# Designing an antibody Fv against a CheY-like receiver domain

The target is a CheY chemotaxis protein or CheY-like receiver domain from Robiginitalea, possibly one domain of a larger protein. The site is a largely hydrophobic helix face bordered by acidic loops.

Target sequence: MKKSIIIIDDDPLSVYMNTKLLTEALGPSEILTFELVQEALEYFASADYVPPDLVLLDINFPVMNAWDFLEALPQHNIDPETLPLVLLSSFLSPEDREKIVRYGMEQAVLIKPLKIAELLRLPLMK

Starting Fv: VH: EVQLLESGGGLVQPGGSLRLSCAASGFTVSSSDMNWVRQAPGKGLEWVSSIRKGGGSTYYADSVKGRFTISRDNSKNTLYLQMNSLRAEDTAVYYCAGRPRMSVDVVWGQGTTVTVSS VL: DIQMTQSPSSLSASVGDRVTITCRSSQRITFYLNWYQQKPGKAPKLLIFVASDLKSGVPSRFRGSGSETDFTLTISGLQPEDSATYYCQQSLSSSPTFGGGTKVEIK

A model of the two together, with the target as the first chain:
Amino acid sequence: MKKSIIIIDDDPLSVYMNTKLLTEALGPSEILTFELVQEALEYFASADYVPPDLVLLDINFPVMNAWDFLEALPQHNIDPETLPLVLLSSFLSPEDREKIVRYGMEQAVLIKPLKIAELLRLPLMK
Amino acid sequence: EVQLLESGGGLVQPGGSLRLSCAASGFTVSSSDMNWVRQAPGKGLEWVSSIRKGGGSTYYADSVKGRFTISRDNSKNTLYLQMNSLRAEDTAVYYCAGRPRMSVDVVWGQGTTVTVSS
Amino acid sequence: DIQMTQSPSSLSASVGDRVTITCRSSQRITFYLNWYQQKPGKAPKLLIFVASDLKSGVPSRFRGSGSETDFTLTISGLQPEDSATYYCQQSLSSSPTFGGGTKVEIK
Repeated sequence: MKKSIIIIDDDPLSVYMNTKLLTEALGPSEILTFELVQEALEYFASADYVPPDLVLLDINFPVMNAWDFLEALPQHNIDPETLPLVLLSSFLSPEDREKIVRYGMEQAVLIKPLKIAELLRLPLMK
Repeated sequence: EVQLLESGGGLVQPGGSLRLSCAASGFTVSSSDMNWVRQAPGKGLEWVSSIRKGGGSTYYADSVKGRFTISRDNSKNTLYLQMNSLRAEDTAVYYCAGRPRMSVDVVWGQGTTVTVSS
Repeated sequence: DIQMTQSPSSLSASVGDRVTITCRSSQRITFYLNWYQQKPGKAPKLLIFVASDLKSGVPSRFRGSGSETDFTLTISGLQPEDSATYYCQQSLSSSPTFGGGTKVEIK
């Protein structure tokens, strides 16, 4: 009944707005937020981990980025292909676009600000 | 309880230096975006400098570039502003302000007064 | 840096009046706009974040609106305690600049 959502984004205002939009669109939700990729990885490795219904992952972080997150998941026995992962970014560099293809994420990328209609049209949301 | 407390203000001659401190309690400076904001007597708020959470990238208003340095000491949970080559126009109340981790709120200190005068 | 232009620089109004303060940014800031209230001798107080949402404890007579580059703070039913200077601030960049301020005085 209740959606389990993880937001990994270092901008607390982006998190605030996305939480508001997701709650309005998806109804009651348990939303965990992490401002650092390292903190998210610690949660995924912890005994408290609950598999999410949605993971919103900002591409750009100052220390560990989205690609570092994806590369680290197998070390914690989590196959990235099993996560309902959506990449979110204000801008996609050529390097980001190359990695999106490499990780097979072409149908799971959105541009900020988040638009619920675009999210719900993604294949993983069906 | 979340608090910021500035100190280190005072009277200084033009060309002099001061170091301002901002002690934080109830949240961690290194995991927060921190700012110095000043207000000259009878004037508006002016952003002076920022230090980003995590990696600690620093930013400065053009009016202070090359003269002021923002820094932090994570072991003391304290933000600093080193002010060199001070000028009369640097006379102001200096506030520190920060956004605690995962918060939409902005916490302000009470300010410390810097007076640059002969 | 993103320049914030605030208007008017001052206004005088009566208790019960509706007052409007505008703020324009030199570039698109989407919803990243704060409104602050400052009383003499005090630190600024956050009223509104993300252009439109009230900080907890702020009276509902305050309203923020706008997006992109044009923003408005409205006070409906001005009270004596609303006598203060109001500032907009963009929070998009790592250089979060302020508008010039609007002094609101009660007649």

All structures and binding changes here reflect computed predictions of each interface, not measurements. Binder residues are marked HC (heavy chain) or LC (light chain), and unmarked residues belong to the target. Numbering is sequential along each chain. Each mutant is built on and compared with the incumbent, the best design so far.

## HC Ser57→Asn / HC Arg101→Gly

What follows when CDR-H2 gains an amide and CDR-H3 loses an arginine? The mutant ranks higher and becomes the incumbent. HC position 57 makes no lasting contact before or after, while HC Gly101 gives up a salt bridge to Glu39.

HC Met102 gains packing against Asp10 and Pro12 but loses its backbone hydrogen bond to Glu35, and the HC Arg52 salt bridge to Asp10 disappears. A more flexible loop may let the methionine settle differently, though neither replacement can be credited alone.

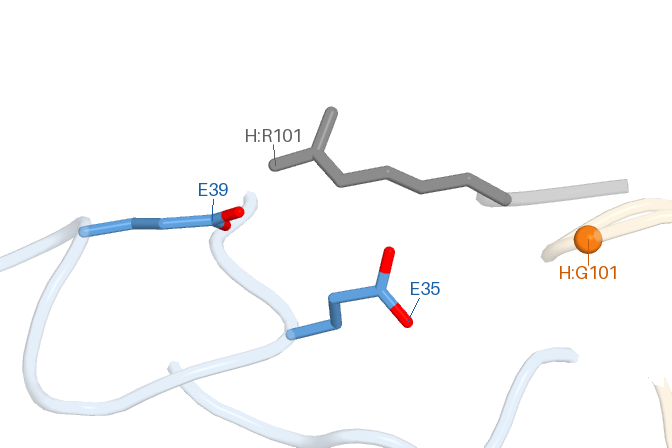
HC Arg101→Gly is shown near Glu35 and Glu39, with the old side chain gray, the new residue orange and target residues blue. Dashes in these pictures mark polar contacts in a single prediction; the discussion ignores those that don't recur across predictions.

## LC Val50→Thr

Does a polar side chain of similar size suit this CDR-L2 position? The mutant ranks far lower, so the incumbent stays. LC Val50 nestles against Leu13, Tyr16 and Met17, whereas threonine yields no reliable model of the complex. Burying a hydroxyl in this hydrophobic patch is probably costly.

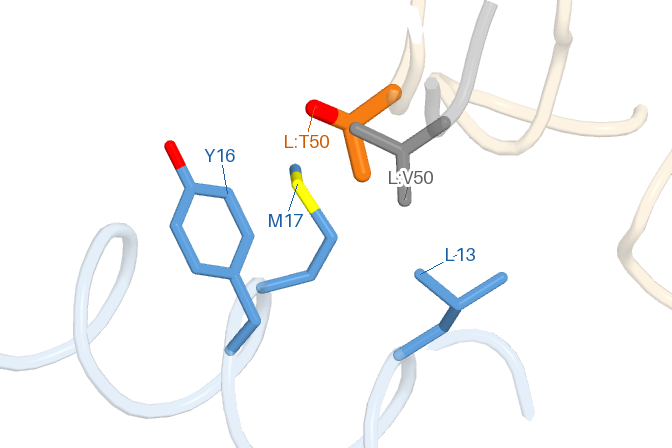
LC Val50→Thr is shown with target Leu13, Tyr16 and Met17.

## HC Arg99→Thr / HC Ser103→Tyr

How does CDR-H3 fare with one side chain shortened and another enlarged? The pair ranks much lower and is dropped. HC Arg99 lies against Pro12 and Leu13, but threonine keeps no consistent contact. HC Tyr103 only grazes Pro12, as the serine does. Lost arginine packing is a plausible cause, although the replacements are not separated.

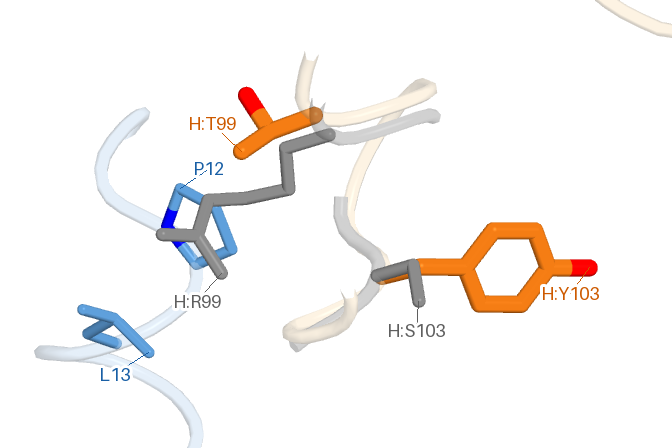
HC Arg99→Thr / HC Ser103→Tyr appears beside target Pro12 and Leu13.

## HC Met102→Gly

What does removing this CDR-H3 side chain do? The design ranks lower, and methionine stays. Packing against Asp10, Pro12 and Glu35 gives way to a backbone hydrogen bond with Glu35, and HC Arg52 regains its salt bridge to Asp10. These polar gains apparently do not repay the lost packing.

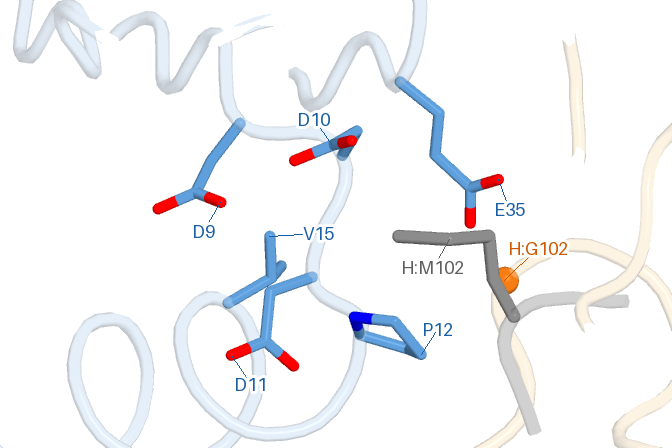
HC Met102→Gly is drawn with target residues including Asp10, Pro12 and Glu35.

## LC Val50→Ile

How does one extra carbon affect this position? It ranks the design far lower, and valine is kept. Isoleucine still meets Leu13, Tyr16 and Met17, but LC Tyr32 loses its hydrogen bond to Asp11. Together with the threonine result, this suggests a spot sensitive to both size and polarity.

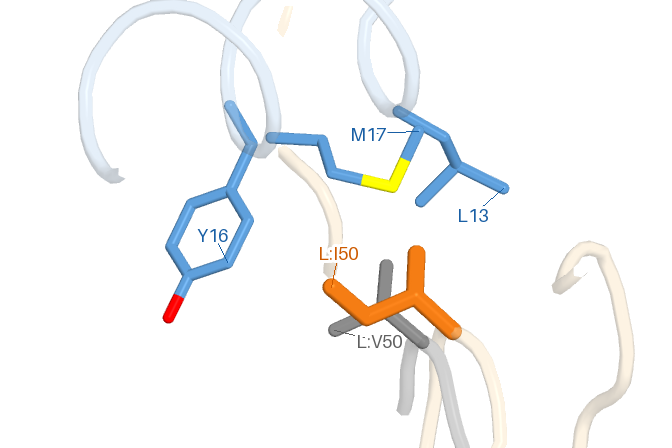
LC Val50→Ile is shown with target Leu13, Tyr16 and Met17.

## HC Val104→Ile / LC Val50→Ile

What if a valine on each chain becomes isoleucine? This mutant ranks far lower and is set aside. Both valines contact Leu13 and Tyr16, with LC Val50 also reaching Met17, while the mutant cannot be placed with confidence. Because the LC replacement is damaging alone, the effect of HC Ile104 remains unknown.

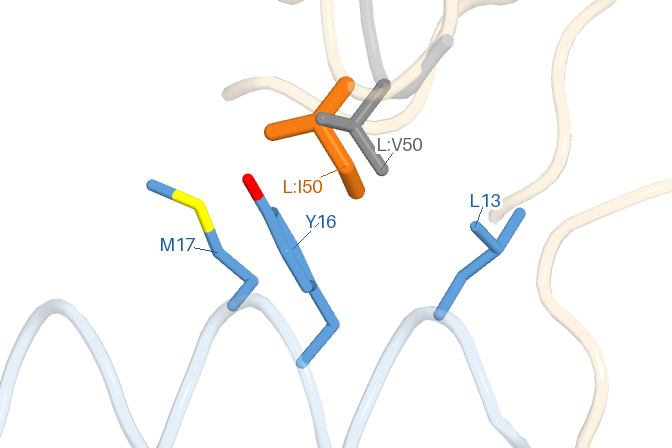
LC Val50→Ile, from the paired replacements, appears with target Leu13, Tyr16 and Met17.

## LC Ser91→Glu

How is a glutamate received in CDR-L3? The mutant ranks higher and takes over as incumbent. Serine only brushes Leu13, whereas glutamate packs against it, and HC Arg99 loses its contact with Pro12. No new salt bridge to the target appears, so the benefit may come from the longer side chain's reach more than its charge.

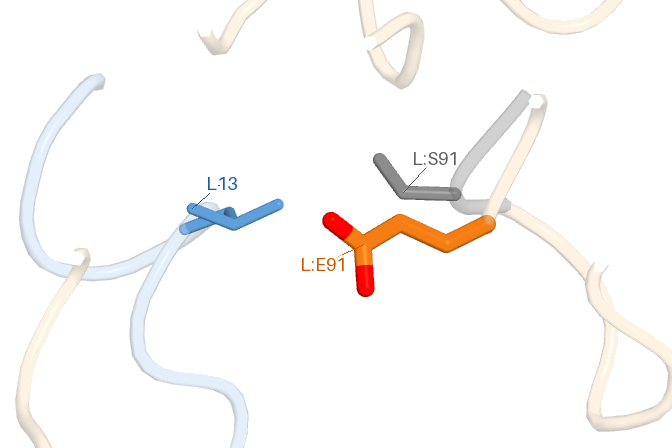
LC Ser91→Glu is drawn beside target Leu13.

## LC Arg28→Leu / LC Asp53→Thr

What comes of making these charged residues neutral? The result ranks much lower and is not kept. LC position 28 has no stable contact in either form. LC Thr53 still rests against Tyr16 but lacks the aspartate's hydrogen bond to it and salt bridge to Lys20, which probably explains much of the decline. Elsewhere, LC Phe31 loses contact with Leu13, while HC Arg52 pairs with Asp10 again.

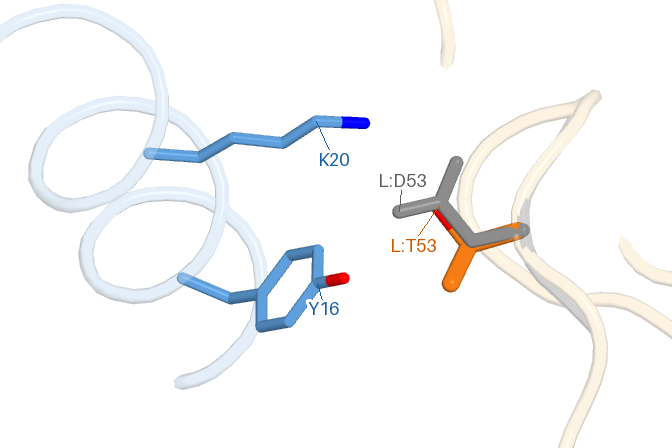
LC Asp53→Thr is shown with target Tyr16 and Lys20.

## HC Met102→Asp / LC Phe31→Glu

Can acids stand in for these hydrophobic residues? The mutant ranks far lower, leaving the incumbent in place. HC Met102 contacts Asp10, Pro12, Val15 and Glu35, whereas aspartate puts a negative charge near the likewise negative Glu35.

LC Phe31 covers Leu13, Met17 and Pro113, but glutamate merely skims Met17, which LC Tyr32 now contacts. Repulsion and lost hydrophobic packing may both contribute.

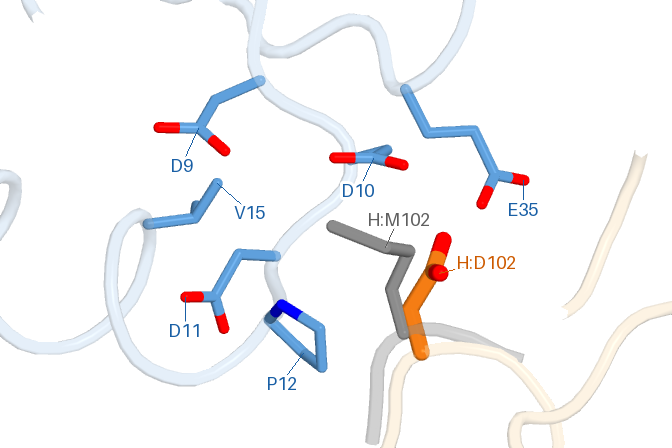
HC Met102→Asp appears with target residues including Asp10, Pro12, Val15 and Glu35.

## LC Thr30→Trp / LC Phe49→Leu

What happens when CDR-L1 gains an aromatic side chain and the framework loses one? The combination ranks lower and is discarded. Tryptophan contacts Pro113, as threonine already does. LC Phe49 packs against Tyr16, while leucine hardly reaches Tyr16 or Leu13.

LC Tyr32 also loses its packing against Asp11, though HC Arg99 regains Pro12. Poorer coverage of Tyr16 is a possible cause, but tryptophan could share the blame.

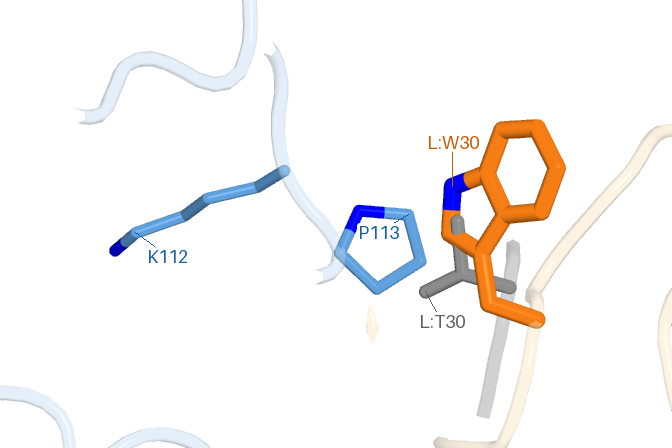
LC Thr30→Trp is drawn near target Lys112 and Pro113.

## LC Tyr32→Ile / LC Phe49→Ala

How do aliphatic side chains compare with these rings? They rank far lower, so both rings stay. LC Tyr32 hydrogen-bonds to Asp11 and lies against Asp11 and Leu13, while LC Phe49 meets Tyr16. No dependable complex is predicted for the mutant. Isoleucine lacks the hydroxyl and alanine has little reach, so either could be responsible.

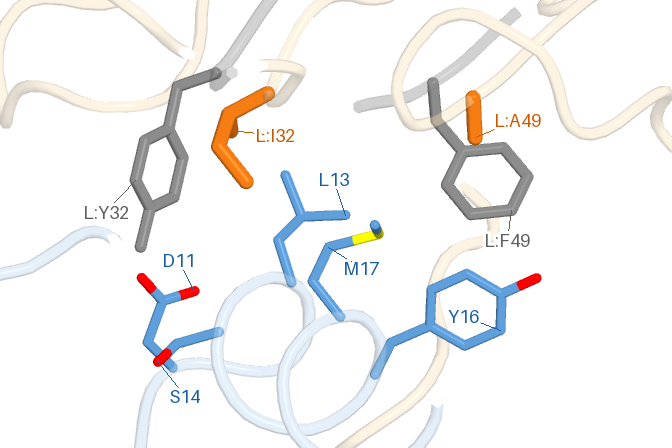
LC Tyr32→Ile / LC Phe49→Ala is shown with target Asp11, Leu13, Ser14, Tyr16 and Met17.

## HC Val104→Tyr / LC Asp53→Gln

What about a ring in CDR-H3 with an amide in CDR-L2? Ranking much lower, this mutant is dropped. HC Val104 sits against Leu13 and Tyr16, and LC Asp53 bonds with Tyr16 and Lys20. The mutant's placement is too uncertain to assign contacts. Tyrosine may crowd the helix, and neutral glutamine cannot form the salt bridge.

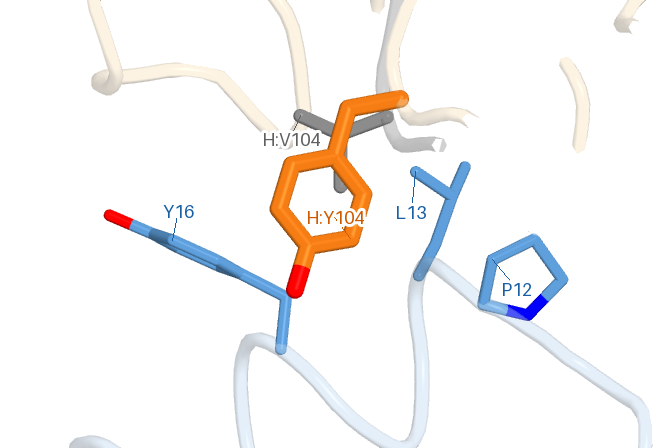
HC Val104→Tyr appears beside target Pro12, Leu13 and Tyr16.

## HC Gly55→Ser / LC Asp53→Lys

Where does a charge reversal paired with a new serine leave the design? It ranks far lower, and the incumbent stands. HC Gly55 has only a glancing contact with Val63, while LC Asp53 engages Tyr16 and Lys20. No trustworthy arrangement emerges for the mutant. A lysine facing Lys20 would plausibly turn attraction into repulsion, though the serine's effect is not isolated.

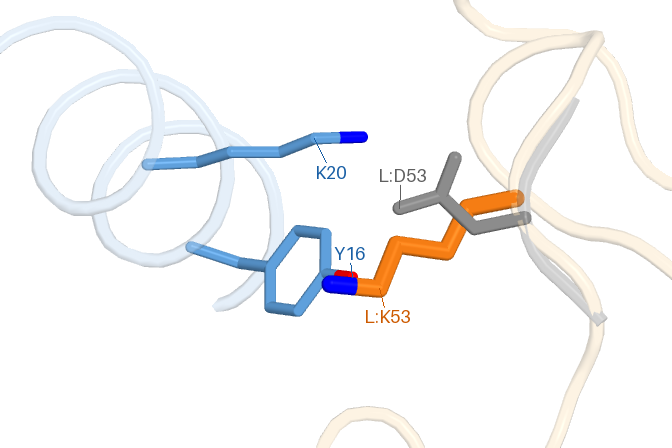
LC Asp53→Lys is shown near target Tyr16 and Lys20, with the mutant overlaid on the incumbent's pose.

## HC Gly54→Tyr / HC Gly101→Arg

What results when these glycines become large side chains? The mutant ranks higher and is the new incumbent. Neither glycine has a persistent contact. HC Tyr54 hydrogen-bonds to Glu35 and packs against Glu35, Leu36 and Pro62, while the restored HC Arg101 lies along Glu35 and forms a salt bridge with Glu39.

HC Met102 trades Asp10, Pro12 and Val15 for Thr33 and a backbone hydrogen bond to Glu35. Both replacements seem suited to this acidic edge, but their shares are unknown, and an earlier mutant ranks higher despite losing the same arginine.

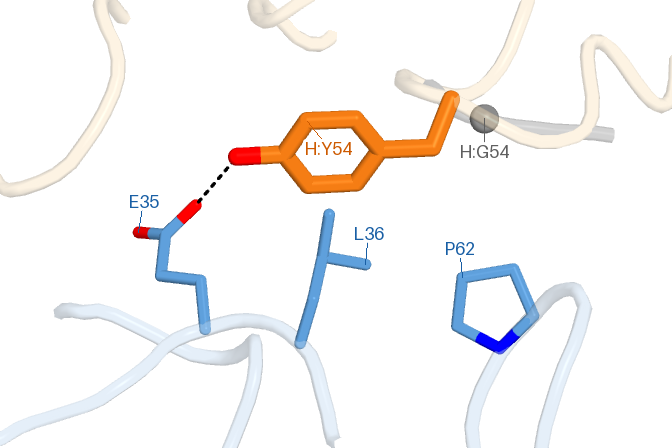
HC Gly54→Tyr is drawn with target Glu35, Leu36 and Pro62.

## HC Arg99→Phe / LC Phe49→Tyr

How do a CDR-H3 phenylalanine and a framework hydroxyl fare together? They rank far lower and are not carried forward. In the incumbent, HC Arg99 contacts Pro12 and Leu13, and LC Phe49 contacts Tyr16. The mutant gives no reliable complex, so contacts cannot explain the drop. A rigid ring may fit poorly where arginine can bend, or the hydroxyl may lack room.

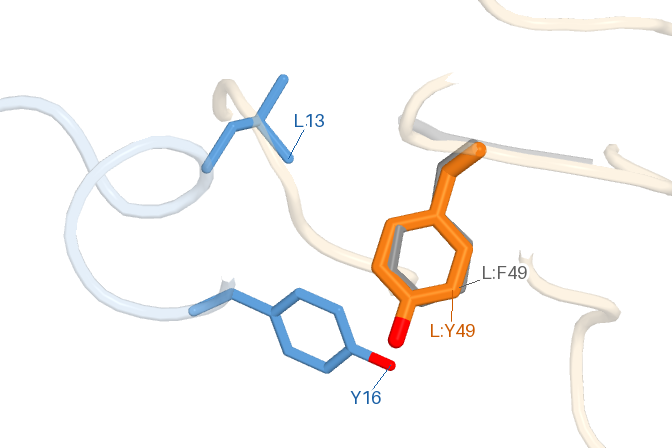
LC Phe49→Tyr is shown near target Leu13 and Tyr16, with the mutant overlaid on the incumbent's pose.

## HC Gly54→Tyr / HC Ser57→Asn / LC Ser91→Glu

The best design overall carries these replacements, with HC Arg101 back as it began. It ranks far higher than the starting Fv, and its interface is predicted with confidence.

Final Fv: VH: EVQLLESGGGLVQPGGSLRLSCAASGFTVSSSDMNWVRQAPGKGLEWVSSIRKYGGNTYYADSVKGRFTISRDNSKNTLYLQMNSLRAEDTAVYYCAGRPRMSVDVVWGQGTTVTVSS VL: DIQMTQSPSSLSASVGDRVTITCRSSQRITFYLNWYQQKPGKAPKLLIFVASDLKSGVPSRFRGSGSETDFTLTISGLQPEDSATYYCQQELSSSPTFGGGTKVEIK

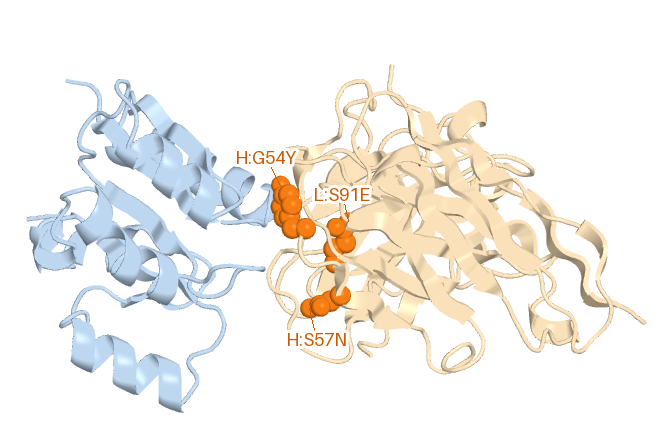
The final complex shows the target in pale blue, the binder in pale orange and side chains that differ from the start as orange spheres.

## What this target wants from a binder

The predictions favor closely fitted hydrophobic cover for Leu13, Tyr16 and Met17: valines at LC 50 and HC 104, and phenylalanines at LC 31 and 49. The long side chains of HC Arg99 and LC Glu91 add packing against Leu13. Around this core, LC Tyr32 hydrogen-bonds to Asp11, and LC Asp53 pairs with Tyr16 and Lys20.

On the acidic edge, the favored design places HC Lys53, HC Tyr54 and HC Met102 around Glu35, with HC Arg101 reaching Glu39.

Single replacements argue against added polarity or bulk at LC 50 and against removing the HC Met102 side chain. Paired replacements suggest, less directly, avoiding loss of the light-chain rings or LC Asp53, replacement of HC Arg99, and like charges beside Glu35 or Lys20.